The starting design was an antibody Fv set against an immunoglobulin-like domain-containing protein from Eubacteriales.

Starting design: VH: EVKLQESGPGLVAPSQSLSITCTVSGFSLTIYDVNWVRQPPGKGLEWLGMINTKGKTLYNSALKSRLSISKDNSKSQVFLKMNSLQTDDTARYYCARLGVIPTSDDMDYWGQGTSVTVSS VL: DIELTQSPASLAVSLGQRATISCRASKSVIIDDHDMLFWYQQKPGQPPKLLIYLASNRASGVPDRFWGSGSGTDFTLNIHPVEEEDAATYYCQHQGYSQFTFGAGTKLEIK

Target: MAVQSVEGTKITVHINYSADDPAIFGADYILEIKKGQKWYSLPVKDGIMFTSIGYQLKKGDSLPWSTDFEILYGKLSAGHYRIIKSFRIEPQQETSKEYFISAEFLIS

Predicted structure:
Amino acid sequence: MAVQSVEGTKITVHINYSADDPAIFGADYILEIKKGQKWYSLPVKDGIMFTSIGYQLKKGDSLPWSTDFEILYGKLSAGHYRIIKSFRIEPQQETSKEYFISAEFLIS
Amino acid sequence: EVKLQESGPGLVAPSQSLSITCTVSGFSLTIYDVNWVRQPPGKGLEWLGMINTKGKTLYNSALKSRLSISKDNSKSQVFLKMNSLQTDDTARYYCARLGVIPTSDDMDYWGQGTSVTVSS
Amino acid sequence: DIELTQSPASLAVSLGQRATISCRASKSVIIDDHDMLFWYQQKPGQPPKLLIYLASNRASGVPDRFWGSGSGTDFTLNIHPVEEEDAATYYCQHQGYSQFTFGAGTKLEIK
């Protein structure tokens, strides 16, 4: 996953999926800011939650995904950030495994 | 097979509290959100709130001060509590899985609902 | 909060004709380039059932005679041709960041 663009408060990432097992990701994501050598979670606005829509990934899929981070995180100060998304493999099974992937970006 | 089933008290006195349990099977509460919806007799649907996979909750803003939703992932149970019931809280109460994954799971699932009457 | 206005409140349609049900949102329902607008069918004595998700996509098992259209604030559910089994109440629903909202419903009767 790599950041494709940041336009105002809209971030677009590009997701390439090469694993054999199908996966699902949702609208959920986490933003973190880098300060020194460490990453810190940003606060999410109260009373706001990600939508329930999901997206399926199959081997060889290549797609953009966009969100407006102002809704959940407000405007971001200048800094070094990363966006983190989670994926679930075989979500119809009794035990699903959650995996995380990130991409870094700058706000000037 | 995905199933949801509500269990509640049936009759509640005014000013008392309501507790309803939604027992789910065929899916994990760590993967899917659960919503609560009610329907007064002969009237429309009203969303009450939801609990997501991480245990975070949202509530109908008009009812927020009286509602509490919680869950026990290991028991596959979701709980609705509503305080200070009045006669206009008489309704059928549903739990439902409303999330959509267009390529693998594009169906909603509802319990049959449980009838709650608020009367002295 | 978003308000949804459905019209008409009820309608009666002859078998084989078209039923058109409107849902208007007080502000745009678009989130992350999706119209977060859903249509449900409820027959008497039953829980609701999803017909249309994301404004225009039919849920599994829903016949082609049901279709949704619209974007942003103005949406329609169409049923053509109307069959006897379509007698029900139809609800639009918005699923937002902070609240879900149902429309008041539209009762469809068969003449």

All structures and outcomes here were computed, with a model's assessment of the interface standing in for an experiment. Numbering is sequential along each chain. Binder residues are marked heavy or light, and unmarked residues belong to the target.

The Fv sat over the target loop from G47 to I53 and the strand that follows it. Heavy M50, N52 and L58 gathered around the target's M49, heavy D33 hydrogen-bonded to S52, and heavy V100 paired its backbone with G54. Light Y97 lay against I48 and I71 and made a backbone hydrogen bond with M49. Light D32 bonded to T67, while salt bridges joined light D33 to K10 and heavy K54 to E98. Each trial edited the best design so far, called the template.

## Trial 1: CDR-H1 and CDR-H3

Heavy I31R, D33R, I101T and P102I were evaluated together and helped predicted binding, giving a new template. Heavy R31 bonded to S96 and lay against R88 despite their like charges, where isoleucine had only grazed both. Heavy R33 traded the S52 hydrogen bond for bonds to the backbone of F50 and T51. Heavy T101 reached Y55, and heavy I102 paired with G54, plausibly using the backbone NH that proline lacks. The heavy K54 salt bridge was lost, and no single edit could be credited with the gain.

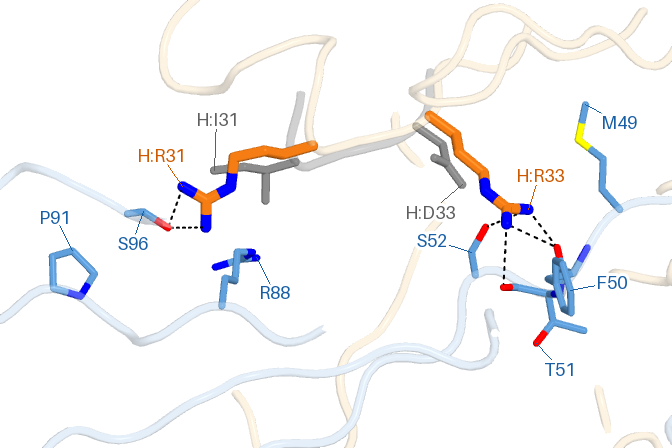
Heavy I31R and D33R near target F50, T51, R88 and S96, with old side chains gray, new ones orange and target residues blue. Here and below, any dashes link polar atoms that lie close in one sampled model; only those that persist from model to model count as bonds in the text.

## Trial 2: Neighbours in CDR-H3

Adding heavy T103N and S104G was expected to make binding tighter, and both were carried forward. Old and new residues alike only brushed Q56, and heavy L58 lost a contact with I48, so the contacts did not explain the gain.

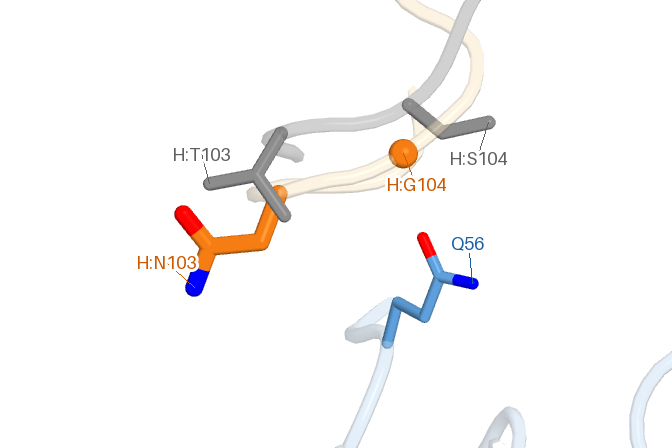
Heavy T103N and S104G beside target Q56.

## Trial 3: Two heavy leucines

Engineered into the template, heavy L58E and L98A greatly loosened modelled binding. Heavy E58 kept M49 but left G47, heavy A98 gave up a faint touch on S52, and light Y97 lost L72. A charge beside nonpolar M49 may have been costly, as may the space left by shortening a leucine.

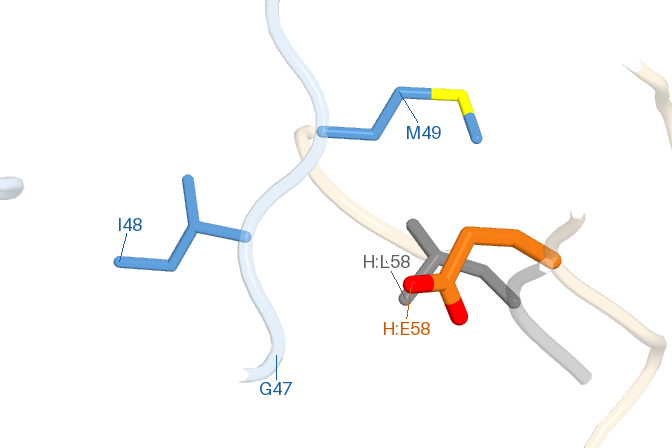
Heavy L58E beside target G47, I48 and M49.

## Trial 4: Aspartates in both CDR3 loops

With heavy G104D and light S98D, predicted binding held, and the template stayed. Heavy D104 hydrogen-bonded to Q56, which glycine had hardly reached, while light D98 stayed at the fringe of G47. Heavy R31 gained contacts, but heavy I102 lost its backbone bond to Q56, so gains and losses may have cancelled.

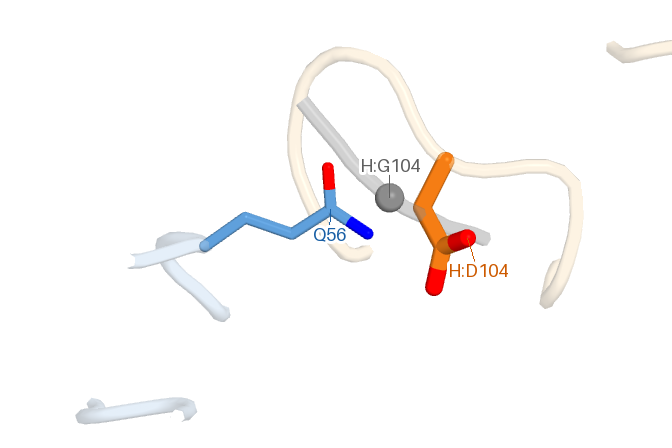
Heavy G104D beside target Q56.

## Trial 5: Histidine and arginine

Heavy L98H and light Y97R were evaluated as a pair and hurt predicted binding. Heavy H98 skimmed S52 as leucine had, and light R97 kept tyrosine's contacts with I48, M49, I71 and L72. The contacts showed no clear cause, though a charge among those nonpolar side chains may have been unfavorable.

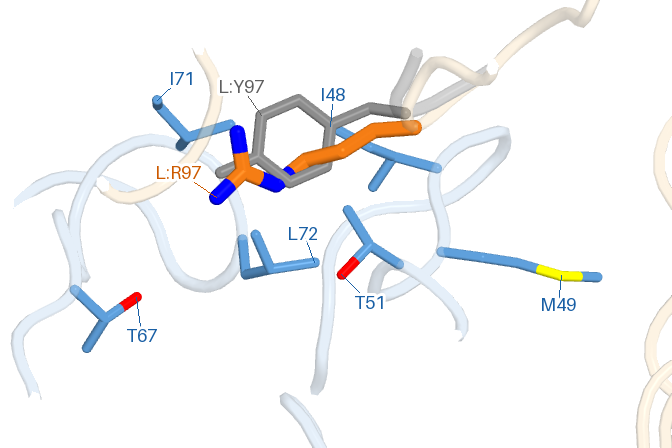
Light Y97R among target I48, M49, I71 and L72.

## Trial 6: Edits across four loops

Adding heavy R33F and G99R with light D32S and Y97G was expected to make binding far weaker. The binder could not be placed reliably, leaving its new contacts unknown. The edits removed side chains that had held the F50 backbone, T67 and the patch around I71, and put a bulky residue near S52. Any of these could have contributed.

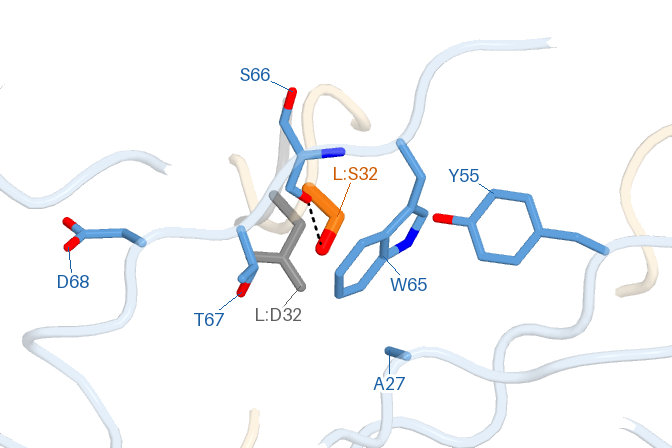
Light D32S with target S66, T67 and D68.

## Trial 7: Two tyrosines

Built into the template, heavy Y32A and light Y97L preserved modelled binding and were not kept. Heavy A32 lost only a marginal contact with R88. Light L97 retained I48 and the M49 backbone bond but no longer reached helical I71 and L72, while heavy R31 gained a bond to S96. A smaller nonpolar residue apparently could stand in for light Y97.

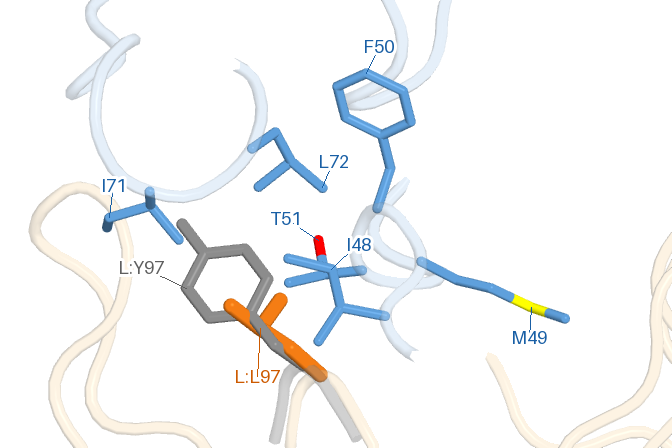
Light Y97L with target I48, M49, I71 and L72.

## Trial 8: CDR-H2 and CDR-H3

With heavy M50Y and I102R, predicted binding worsened. Heavy Y50 pressed on M49 more than methionine had. Heavy R102, however, gave up isoleucine's packing against I53 and Y55 and its backbone bonds with G54 and Q56, and heavy T101 also lost Y55. Releasing this strand probably outweighed the added packing.

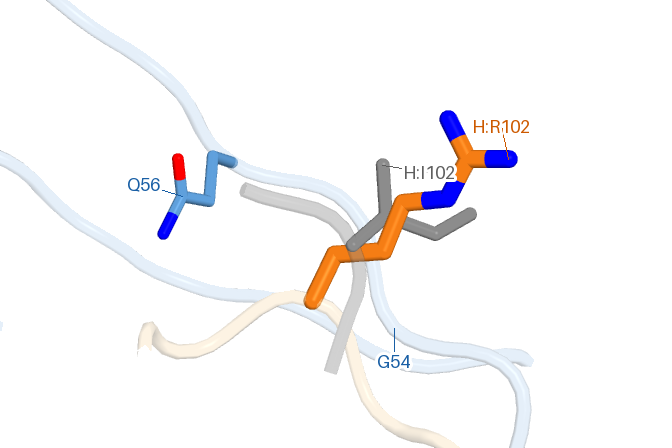
Heavy I102R near target G54 and Q56, with the old binder overlaid on the new pose.

## Trial 9: Around the target loop

Heavy R33F and N52S, evaluated with light L54Y and S98N, hurt predicted binding badly. Heavy F33 settled against M49, but its ring could not replace arginine's hydrogen bond to the F50 backbone, a plausible source of the loss. Heavy S52 still met M49, light Y54 leaned more on I53, and light N98 remained peripheral. Elsewhere, light M36 lost T51 and light Y97 lost L72.

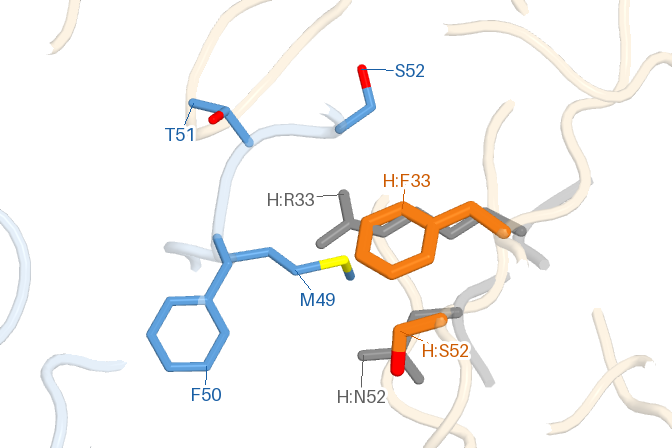
Heavy R33F and N52S against target M49, F50, T51 and S52.

## Trial 10: Two edits on each chain

Adding heavy L58M and I102Q with light D33L and Q95Y was expected to weaken binding greatly. No dependable pose emerged. In the template, heavy L58 had covered G47 and M49, heavy I102 had gripped the strand, and light D33 had paired with K10, while light Q95 had no stable partner. The damage could not be assigned among them.

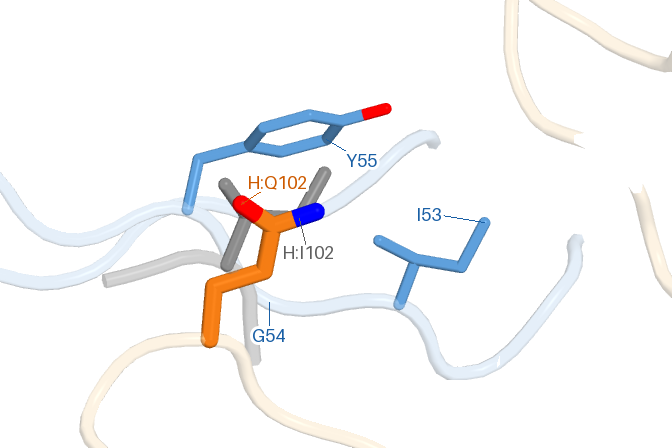
Heavy I102Q with target I53, G54 and Y55.

## Trial 11: CDR-H1 and CDR-H2

Introduced together, heavy Y32F and L58N preserved modelled binding, leaving the template unchanged. Heavy F32 lost a glancing contact with R88. Heavy N58 stayed against M49 and replaced packing on G47 with a hydrogen bond to its backbone, suggesting that a neutral polar residue could serve here. Smaller changes elsewhere went both ways.

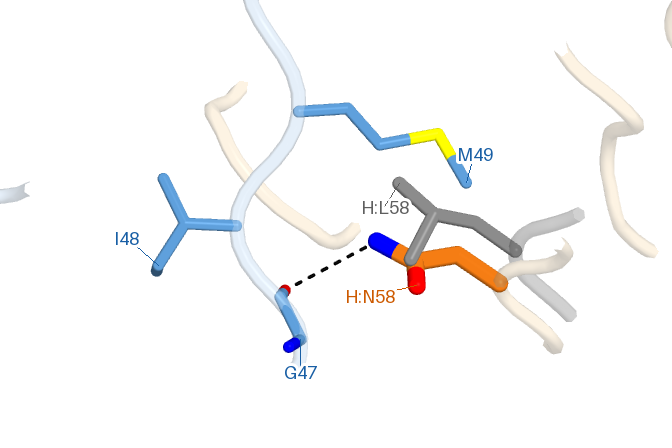
Heavy L58N beside target G47, I48 and M49.

## Trial 12: The edges of the site

With heavy R31I, Y32D and K56F plus light S98F, predicted binding worsened. Heavy I31 no longer lay against R88, and heavy D32 found no lasting partner. Heavy F56 lost lysine's bond to the I48 backbone and most of its contact with M49. Light F98 gained packing on I48, apparently too little to compensate for the two long, basic side chains.

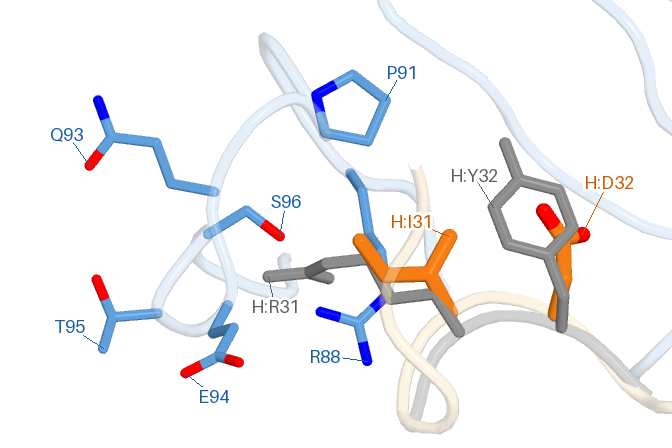
Heavy R31I and Y32D near target R88, P91, Q93 and S96.

## Trial 13: Aliphatic residues in the CDR3 loops

Heavy L98I, T101I and G104I were evaluated with light Y97L and hurt predicted binding. Heavy I98 still just grazed S52. Heavy I101 and I104 both reached the target's I24, but the former lost Y55 and Q56, and heavy I102 lost its Q56 backbone bond. Light L97 packed against I48, F50 and I71 and had been tolerated in trial 7, so the heavy edits were the likelier cause.

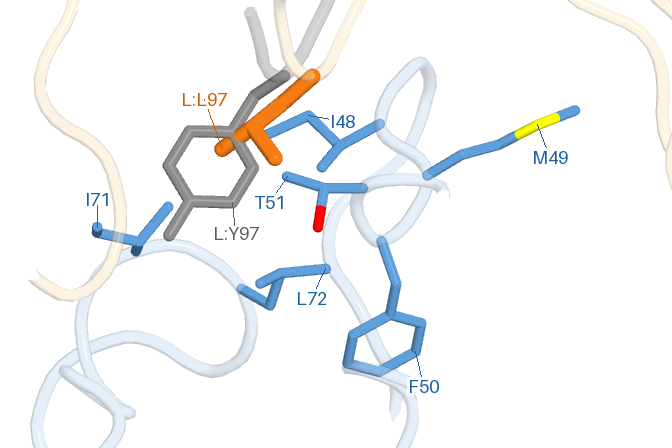
Light Y97L among target I48, F50 and I71.

## Trial 14: The CDR-L1 aspartates

Adding light D32T and D33I was expected to make binding far weaker. Light T32 rested on S66 in place of aspartate's bonds to T67 and the D68 backbone, and light I33 lost the K10 salt bridge. This polar edge seemed to favor acidic partners, although the two edits were not separated.

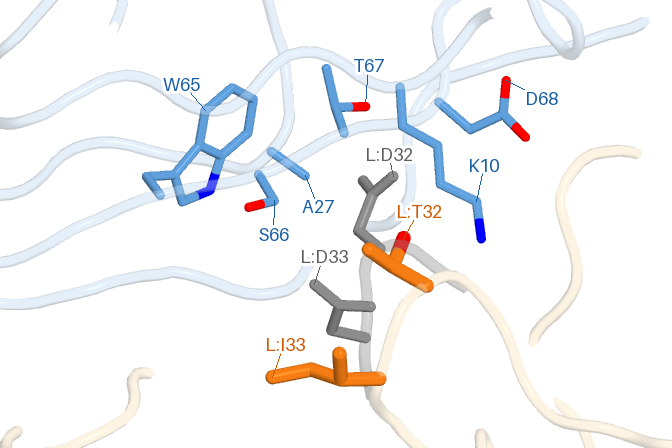
Light D32T and D33I near target K10, S66, T67 and D68.

## Trial 15: Proline and asparagine in CDR-H3

Engineered into the template, heavy V100P and D106N tightened modelled binding and were carried forward. Heavy N106 hydrogen-bonded to S52, where aspartate had made no steady contact. Heavy P100 lost valine's backbone bond with G54, and heavy T101 lost packing along the strand. In exchange, heavy L98 closed onto S52, heavy R31 bonded to the P91 backbone and heavy K56 to that of K45. The loop may have reseated around S52, through either edit or both.

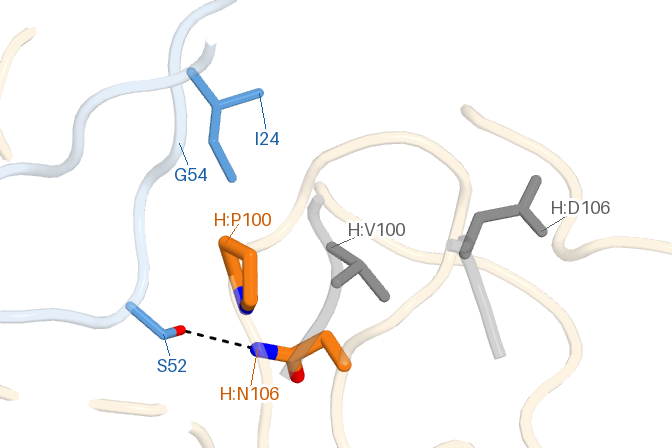
Heavy V100P and D106N near target I24, S52 and G54, with the old binder overlaid on the new pose.

## Trial 16: CDR-H2 and CDR-L3

With heavy L58Y and light Y97D, predicted binding worsened sharply. The pose was too uncertain to read. Heavy L58 had covered G47 through M49, and light Y97 had touched I48, T51, I71 and L72. Burying a carboxylate in that largely nonpolar patch was a likely penalty, though crowding by heavy Y58 was also possible.

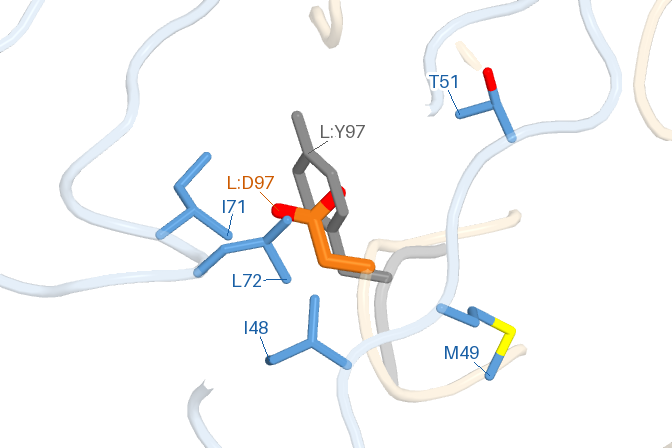
Light Y97D with target I48, T51, I71 and L72.

## Trial 17: CDR-H2 and CDR-L1

Heavy L58P and light H34Q, evaluated together, greatly hurt predicted binding. Heavy P58 kept M49 but lost G47 and I48, and light Q34 exchanged packing on I53 and Y55 for a hydrogen bond to Y55. The binder shifted, and heavy R31 and K56 lost bonds to the target backbone, although light D33 regained K10. Proline may have distorted CDR-H2, or the histidine ring may have been missed.

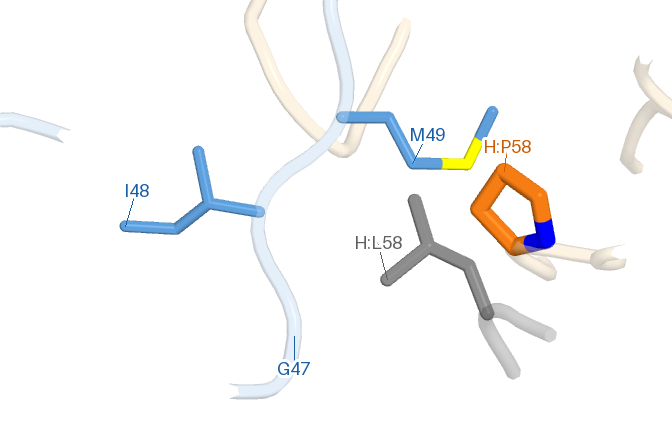
Heavy L58P beside target G47, I48 and M49.

## The final design

The best design was the template from trial 15, predicted with a confident interface to bind far better than the start. It carried heavy I31R, D33R, V100P, I101T, P102I, T103N, S104G and D106N, with the light chain unchanged.

Final design: VH: EVKLQESGPGLVAPSQSLSITCTVSGFSLTRYRVNWVRQPPGKGLEWLGMINTKGKTLYNSALKSRLSISKDNSKSQVFLKMNSLQTDDTARYYCARLGPTINGDNMDYWGQGTSVTVSS VL: DIELTQSPASLAVSLGQRATISCRASKSVIIDDHDMLFWYQQKPGQPPKLLIYLASNRASGVPDRFWGSGSGTDFTLNIHPVEEEDAATYYCQHQGYSQFTFGAGTKLEIK

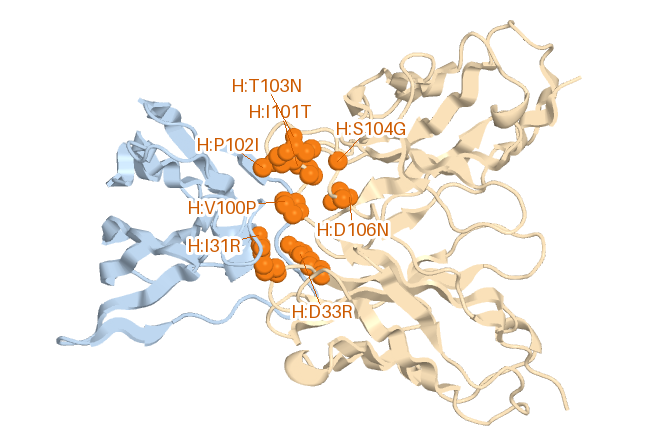
The final complex, with the target pale blue, the binder pale orange and side chains that differ from the start as orange spheres.

The predictions favored a binder that combined nonpolar packing with hydrogen bonds to the target's loop backbone. Long donors suited the backbone: heavy R31 at P91 and Q93, heavy R33 at F50 and T51, and heavy K56 at K45 and I48. Small neutral polar residues, heavy T101 and N106, suited the target's S52 region. Heavy I102 covered the strand from G54 to Q56, with light H34 against I53 and Y55. Light position 97 favored tyrosine or leucine against I48, and heavy position 58 accepted leucine or asparagine beside M49.

Because edits always came in groups, the cautions were inferences. The predictions disfavored charge at light 97, glutamate or proline at heavy 58, arginine or glutamine at heavy 102, and phenylalanine in place of the backbone-binding donors. They also disfavored replacing light D32 and D33 together, even though those contacts were not prominent in the final pose.